Reading side-chain changes in a nanobody designed against TonB

The target is TonB from Alishewanella, possibly a single domain of it. TonB proteins pass energy from the bacterial inner membrane to outer-membrane transporters.

Target sequence: MEEARAGGEGCATIEYVVTPDYQLHDVVALDASNRFFAREAKAAILKWQWQQLPAGLLTEPVKLQTRFEFCLETVEGRCDPEQLNARTQCRGDDMLPAVGYRVLVRS

Starting nanobody: QVQLQESGGGLVQPGGSLRLSCAASGRGFSAFLMSWFRQAPGKEREFVATAFRSPSRTFYADSVQGRFTVSRDNAKNTVYLQMNSLKPEDTAVYYCAIIRSIPEDDSPLYWGQGTQVTVSS

The site centres on target residues Lys47 to Thr66, which run through helix, loop and strand, with Asp93 to Leu96 alongside. Nanobody residues are numbered sequentially, not by an antibody scheme. Every structure here, and every gain, loss or tie in binding, is a computed estimate rather than a measurement. Each candidate mutates the working design, the best nanobody so far, and its mutations are kept only if it takes over that role.

The first candidate carries T50E, S101G and I102L, and is predicted to be a weaker binder than the starting design. Originally, binder Thr50 rests on target Leu57, Ser101 meets target Leu96, and Ile102 grazes target Trp48. The variant cannot be placed reliably, so its contacts are unknown. A charged glutamate beside a leucine is one plausible cost.

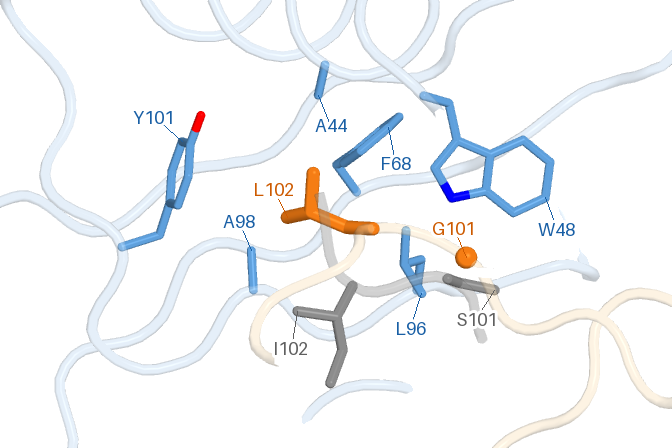
I102L and S101G near target Trp48, Phe68 and Leu96, with old side chains gray, new ones orange and target residues blue. These views use one predicted model apiece and draw its polar contacts as dashes; only those that persist from model to model count as bonds in the text.

With S35Y, F59L, D105E and D106Q, affinity is expected to decrease. Of the replaced residues, only binder Phe59 makes substantial contact, covering target Leu58 and Val62. No dependable model of the complex emerges, and any of the mutations could be responsible.

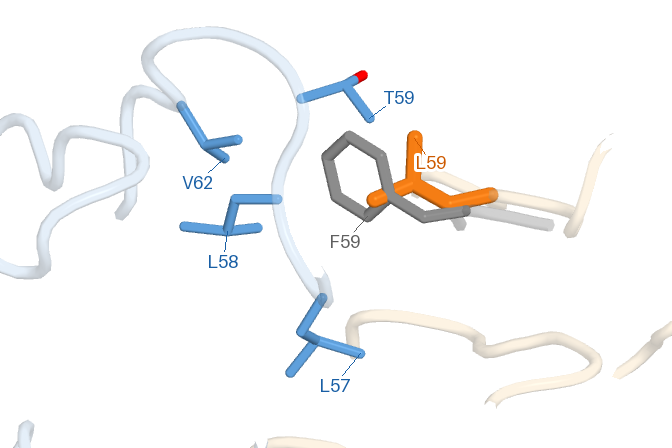
F59L beside target Leu57, Leu58, Thr59 and Val62.

Following S30R, P55G, S101R and D105S, the complex shows improved predicted binding, and this becomes the working design. Binder Arg30 lies against target Met95, which serine only brushed, while Arg101 keeps the contact with target Leu96. Gly55 and Ser105 make no lasting contact. The nanobody also shifts: its Ile102 settles on target Trp48 and Trp50, and its Phe32 trades target Trp48 and Leu64 for Asp94. Long, positive arginines may suit a patch that mixes hydrophobic and acidic residues, though no single mutation can be credited.

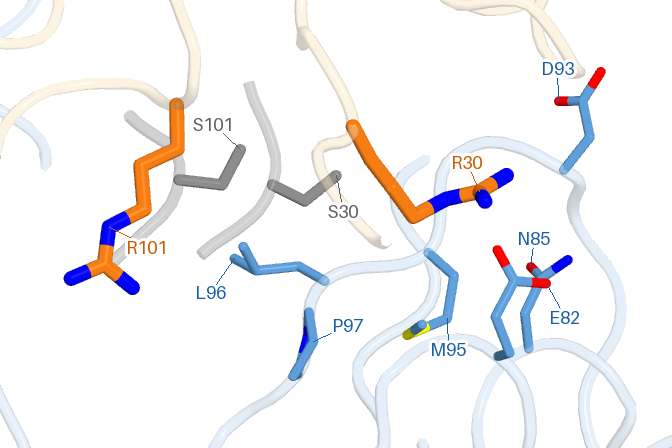
S30R and S101R near target Asp93, Met95 and Leu96.

Versus the working design, the L33Q variant is predicted to be a far weaker binder. Binder Leu33 sits against target Leu57, and with glutamine there the binding geometry becomes uncertain. Since this mutation comes alone, it suggests that a polar amide is a poor substitute in this hydrophobic contact.

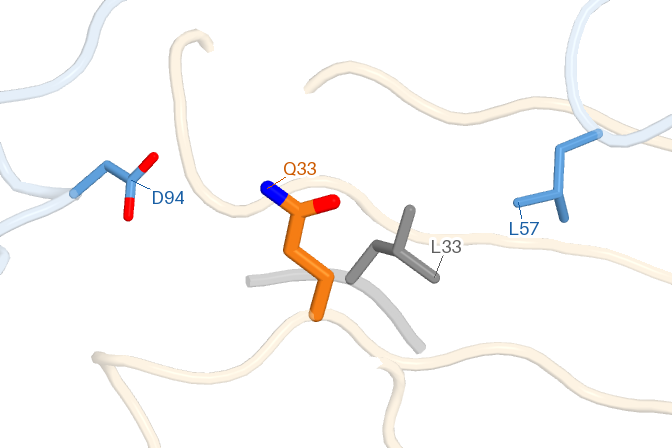
L33Q with target Leu57 and Asp94.

With R57W and E104I, affinity is expected to fall sharply. Binder Arg57 lies along target Val62 and Leu64 and hydrogen-bonds to the backbone of Lys63, while Glu104 leans on target Trp48. The variant finds no convincing placement. A rigid indole may fit poorly where a flexible chain follows the strand.

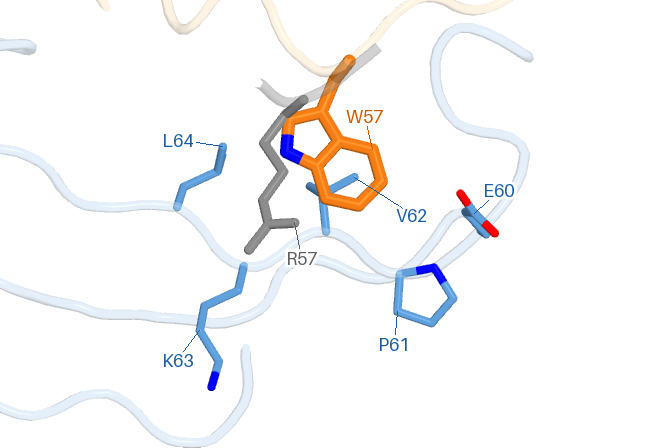
R57W beside target Val62, Lys63 and Leu64.

Following F29L, E104D and S105T, modelled binding is about the same, so the working design stays. Binder position 29 makes no steady contact either way. The shorter Asp104 gives up target Trp48 and only skims Gln49, Thr105 lightly touches target Gln49 and Gln52, and binder Pro103 loses target Gln52. The lost contacts appear dispensable or are offset.

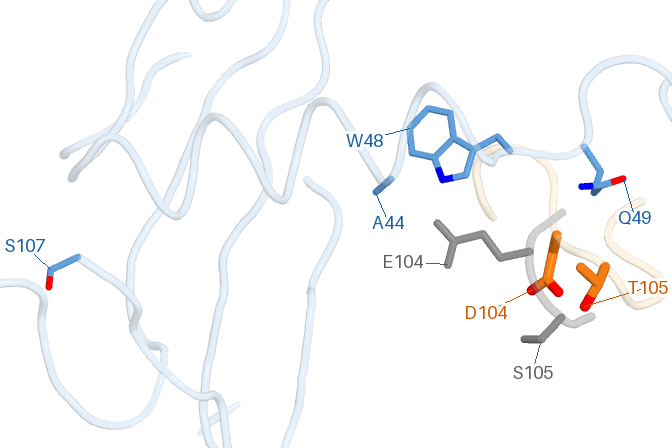
E104D and S105T near target Trp48 and Gln49.

The variant with L33V, R53L, S54T and P103L is predicted to bind more weakly. In the working design, binder Arg53 meets target Asp94 and hydrogen-bonds to the backbone of Asp93, while Pro103 shares a backbone hydrogen bond with target Gln49. The new contacts cannot be established, but leucine can neither make arginine's side-chain bond nor complement an acidic patch.

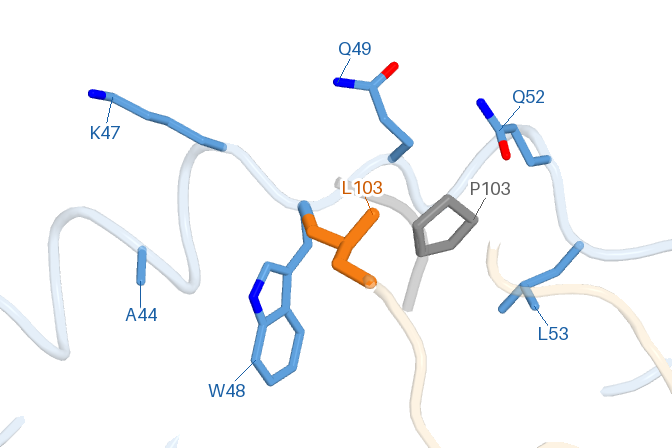
P103L among target Trp48, Gln49 and Gln52.

With G28V, L33N, I102L and L109R, expected affinity drops steeply. Binder Leu33, Ile102 and Leu109 normally cover target Leu57, the Trp48 and Trp50 pair, and Pro54, respectively. No trustworthy arrangement is found for the variant. Asn33 echoes the earlier glutamine, and Arg109 brings charge to a nonpolar contact.

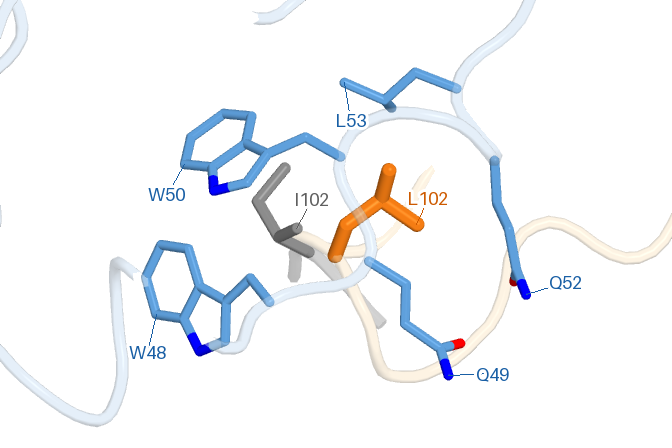
I102L beside target Trp48, Trp50 and Leu53.

Following R53H, F59W and E104M, the complex shows impaired predicted binding. Binder His53 preserves the bond to the target Asp93 backbone. Trp59, however, keeps only target Glu60, losing Leu58 and Val62, and Met104 leaves target Trp48 for a faint contact with Lys47. The backbone bond from binder Pro103 to target Gln49 also disappears. Larger hydrophobic side chains do not guarantee more contact.

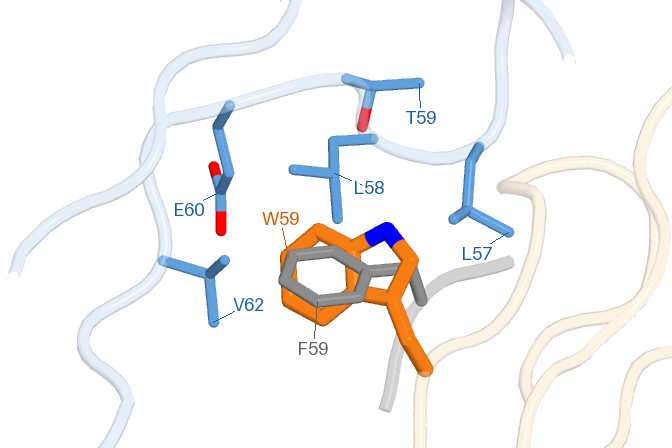
F59W near target Leu58, Glu60 and Val62.

Against the working design, the F32A, F52Y, S105L and L109R variant is a far weaker binder by prediction. Binder Phe32 ordinarily touches target Trp50 and Asp94, and Phe52 covers target Leu58 and Leu64. The variant's position is unresolved. Removing one ring and adding a hydroxyl to the other could both disturb hydrophobic packing.

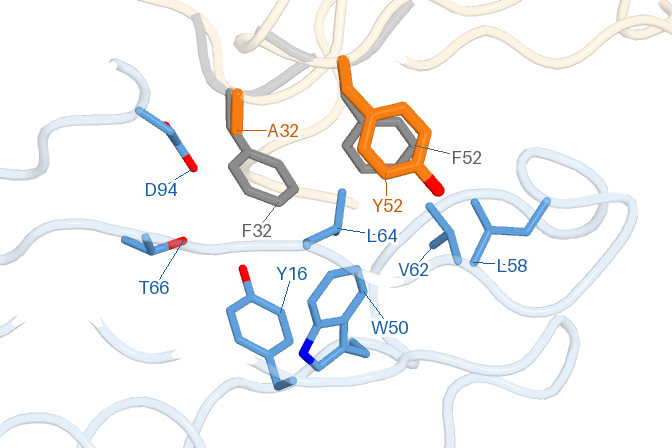
F52Y and F32A, laid onto the earlier design's pose, near target Trp50, Leu58, Leu64 and Asp94.

With L33I and F59S, affinity is predicted to increase, and both mutations enter the working design. Binder Ile33 stays hydrophobic, lightly touching target Trp50, Leu53 and Leu57. Ser59 keeps target Leu58 and adds hydrogen bonds to the side chain and backbone of target Thr59. Nearby, the backbone of binder Tyr60 also bonds to that threonine, and binder Phe52 reaches target Val62, which Phe59 used to cover. A small hydroxyl residue may let the nanobody approach this loop closely enough for polar pairing.

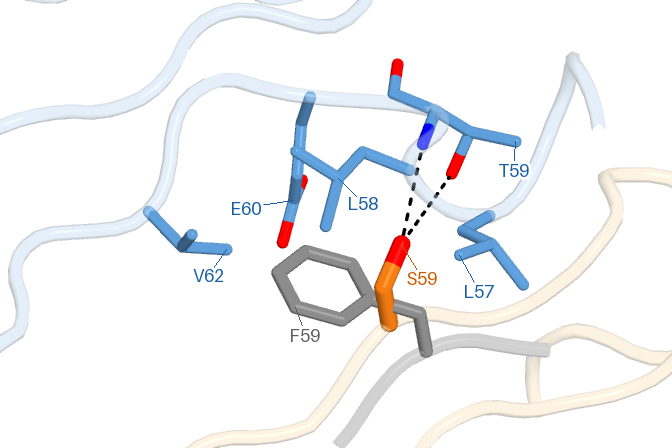
F59S beside target Leu58, Thr59 and Glu60.

Following S54F, S59I and I99V, computed binding is severely impaired. Binder Ser54 had been touching target Leu64 and bonding to the backbone of Gln65, and Ile99 had been resting on target Leu53. No reliable complex results. Both serines lose their hydrogen-bonding hydroxyls and gain bulk, a likely penalty.

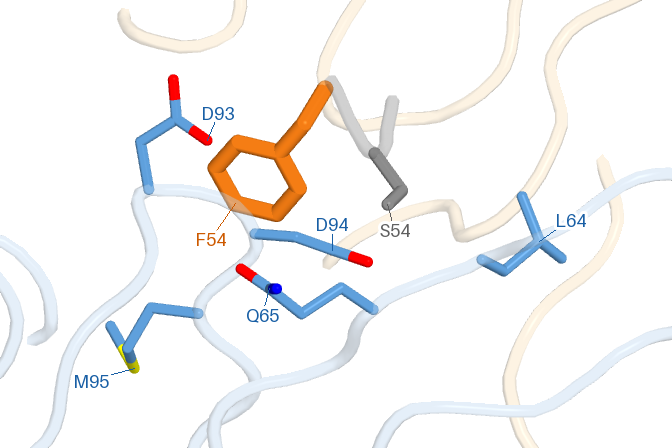
S54F near target Leu64 and Gln65.

The I33Y, R57S and S105N variant is predicted to be a much weaker binder, and its placement is uncertain. Tyrosine may crowd the space that binder Ile33 occupies near target Trp50, Leu53 and Leu57. Serine may be too short to replace binder Arg57 along target Lys63 and Leu64.

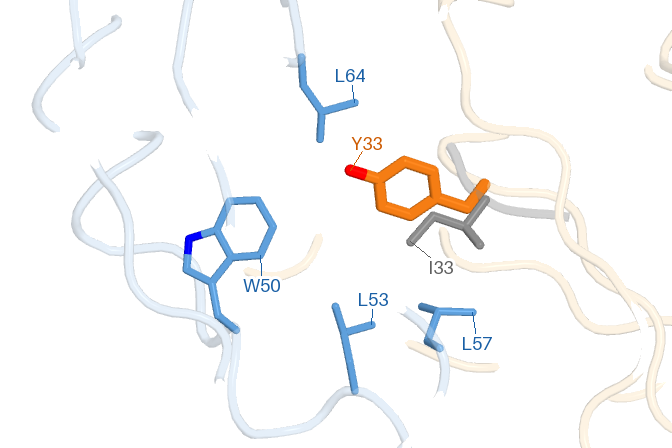
I33Y among target Trp50, Leu53, Leu57 and Leu64.

With F52I, S59D, R101K and S107Y, affinity is expected to decrease greatly. These mutations remove the binder Phe52 ring from target Leu58, Val62 and Leu64, and put a negative charge at binder position 59, near target Glu60. They also alter the contact with target Leu96 and a slight one with target Gln52. Without a credible model, their effects cannot be separated.

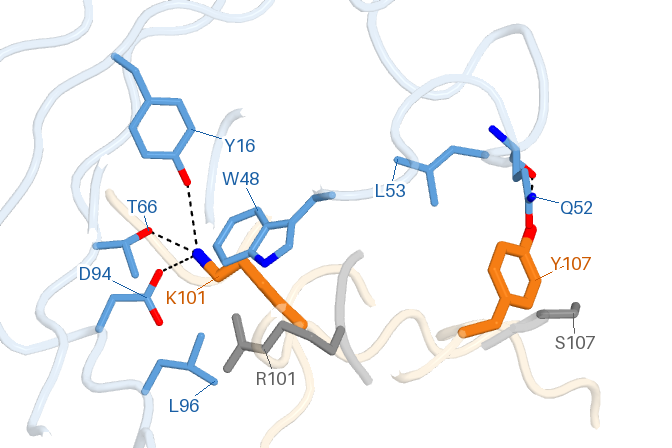
R101K and S107Y near target Trp48, Gln52, Asp94 and Leu96.

Following R57Q, P108I and L109V, the modelled complex shows improved binding, and all three are carried forward. Binder Gln57 keeps target Leu64 but loses the backbone bond to Lys63, Val109 still meets target Pro54, and Ile108 makes no steady contact. These contacts do not explain the gain. It may arise elsewhere, as binder Arg101 now hydrogen-bonds to target Thr66 and binder Ser105 pairs backbone to backbone with target Gln49.

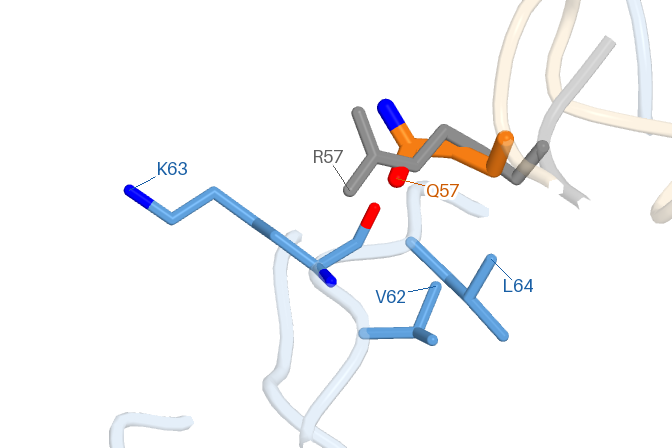
R57Q beside target Val62, Lys63 and Leu64.

Versus the working design, the R101W variant is predicted to bind far more weakly. Binder Arg101 lies against target Trp48 and Leu96, bonds to Thr66 and forms a salt bridge with Asp94. Tryptophan keeps the hydrophobic contacts and adds target Ala44, Ile45 and Phe68, but forfeits both polar links. The nanobody shifts, and its Phe32 and Arg53 lose their links to target Asp94 and Asp93, respectively. Extra hydrophobic contact apparently cannot repay the loss of this polar anchor.

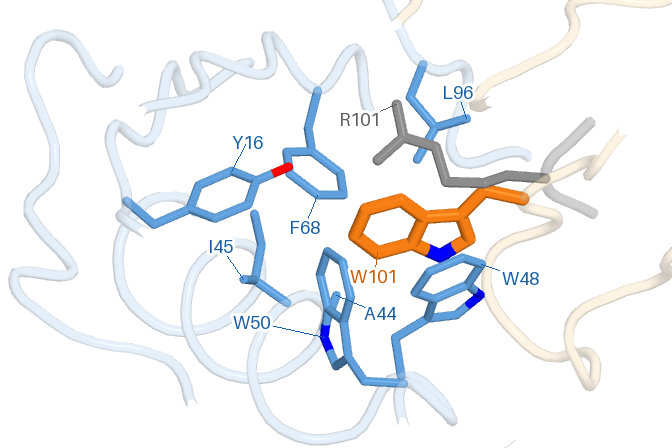
R101W among target Ala44, Ile45, Trp48, Phe68 and Leu96.

With S107F, predicted affinity rises, giving a new working design. Binder Ser107 rests only on target Trp48. Phenylalanine spreads across target Trp48, Gln49, Trp50 and Leu53, and its backbone hydrogen-bonds to Gln52. Binder Asp106 also gains a bond to that glutamine. The gain belongs to this lone mutation, probably because the ring covers hydrophobic surface without displacing a polar anchor.

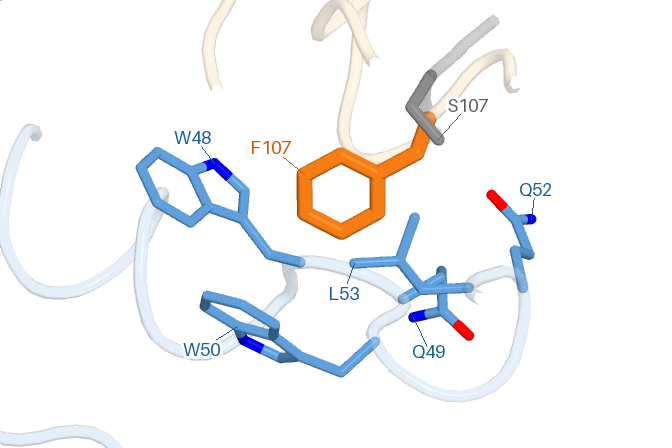
S107F against target Trp48, Gln49, Trp50, Gln52 and Leu53.

Following S35N and S105K, the complex shows weaker predicted binding. Binder Asn35, like serine, only grazes target Leu57. Lys105 keeps the backbone bond to target Gln49 but loses Trp48, and sits against the similarly charged target Lys47. Elsewhere, binder Ile33 loses target Leu57 and binder Ser59 loses its bond to target Glu60. Charge repulsion and a rearranged loop contact may both contribute.

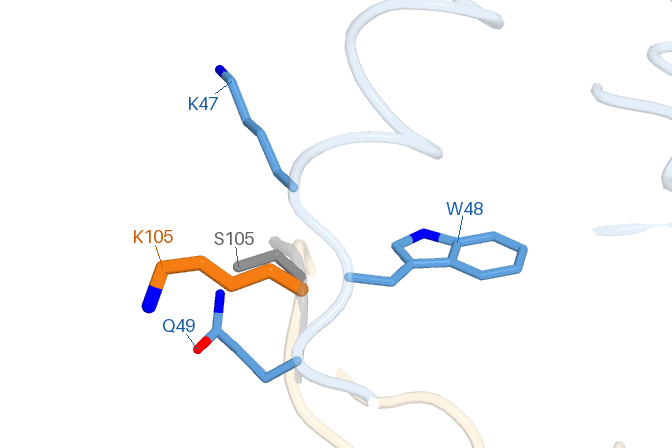
S105K near target Lys47, Trp48 and Gln49.

The best design overall is therefore the S107F candidate, predicted to bind far better than the start, with a confidently modelled interface. It carries S30R, L33I, P55G, R57Q, F59S, S101R, D105S, S107F, P108I and L109V.

Final nanobody: QVQLQESGGGLVQPGGSLRLSCAASGRGFRAFIMSWFRQAPGKEREFVATAFRSGSQTSYADSVQGRFTVSRDNAKNTVYLQMNSLKPEDTAVYYCAIIRRIPESDFIVYWGQGTQVTVSS

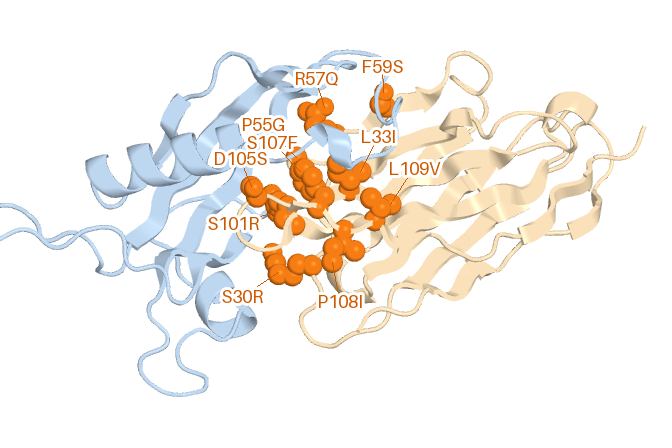
The final complex, with the target pale blue, the binder pale orange and side chains that differ from the start as orange spheres.

The predictions favor a binder that covers the target's hydrophobic patches and secures their polar edges. Binder Phe32 and Phe107 cover target Trp48 and Trp50, and Phe52 spans target Leu58, Val62 and Leu64. A medium-sized aliphatic residue at binder position 33 joins framework Phe37 and Phe47 around target Leu57. Binder position 101 favors arginine, which reaches target Thr66 and Asp94, while Arg30 and Arg53 engage target Met95 and Asp94. Small hydroxyl residues at binder positions 54 and 59 bond to target Gln65 and Thr59, although that preference rests on combined mutations.

The clearest things to avoid are a polar amide at binder position 33 and tryptophan in place of Arg101. More tentatively, the predictions disfavor bulk at binder positions 54 and 59, and new charges beside hydrophobic or like-charged target residues.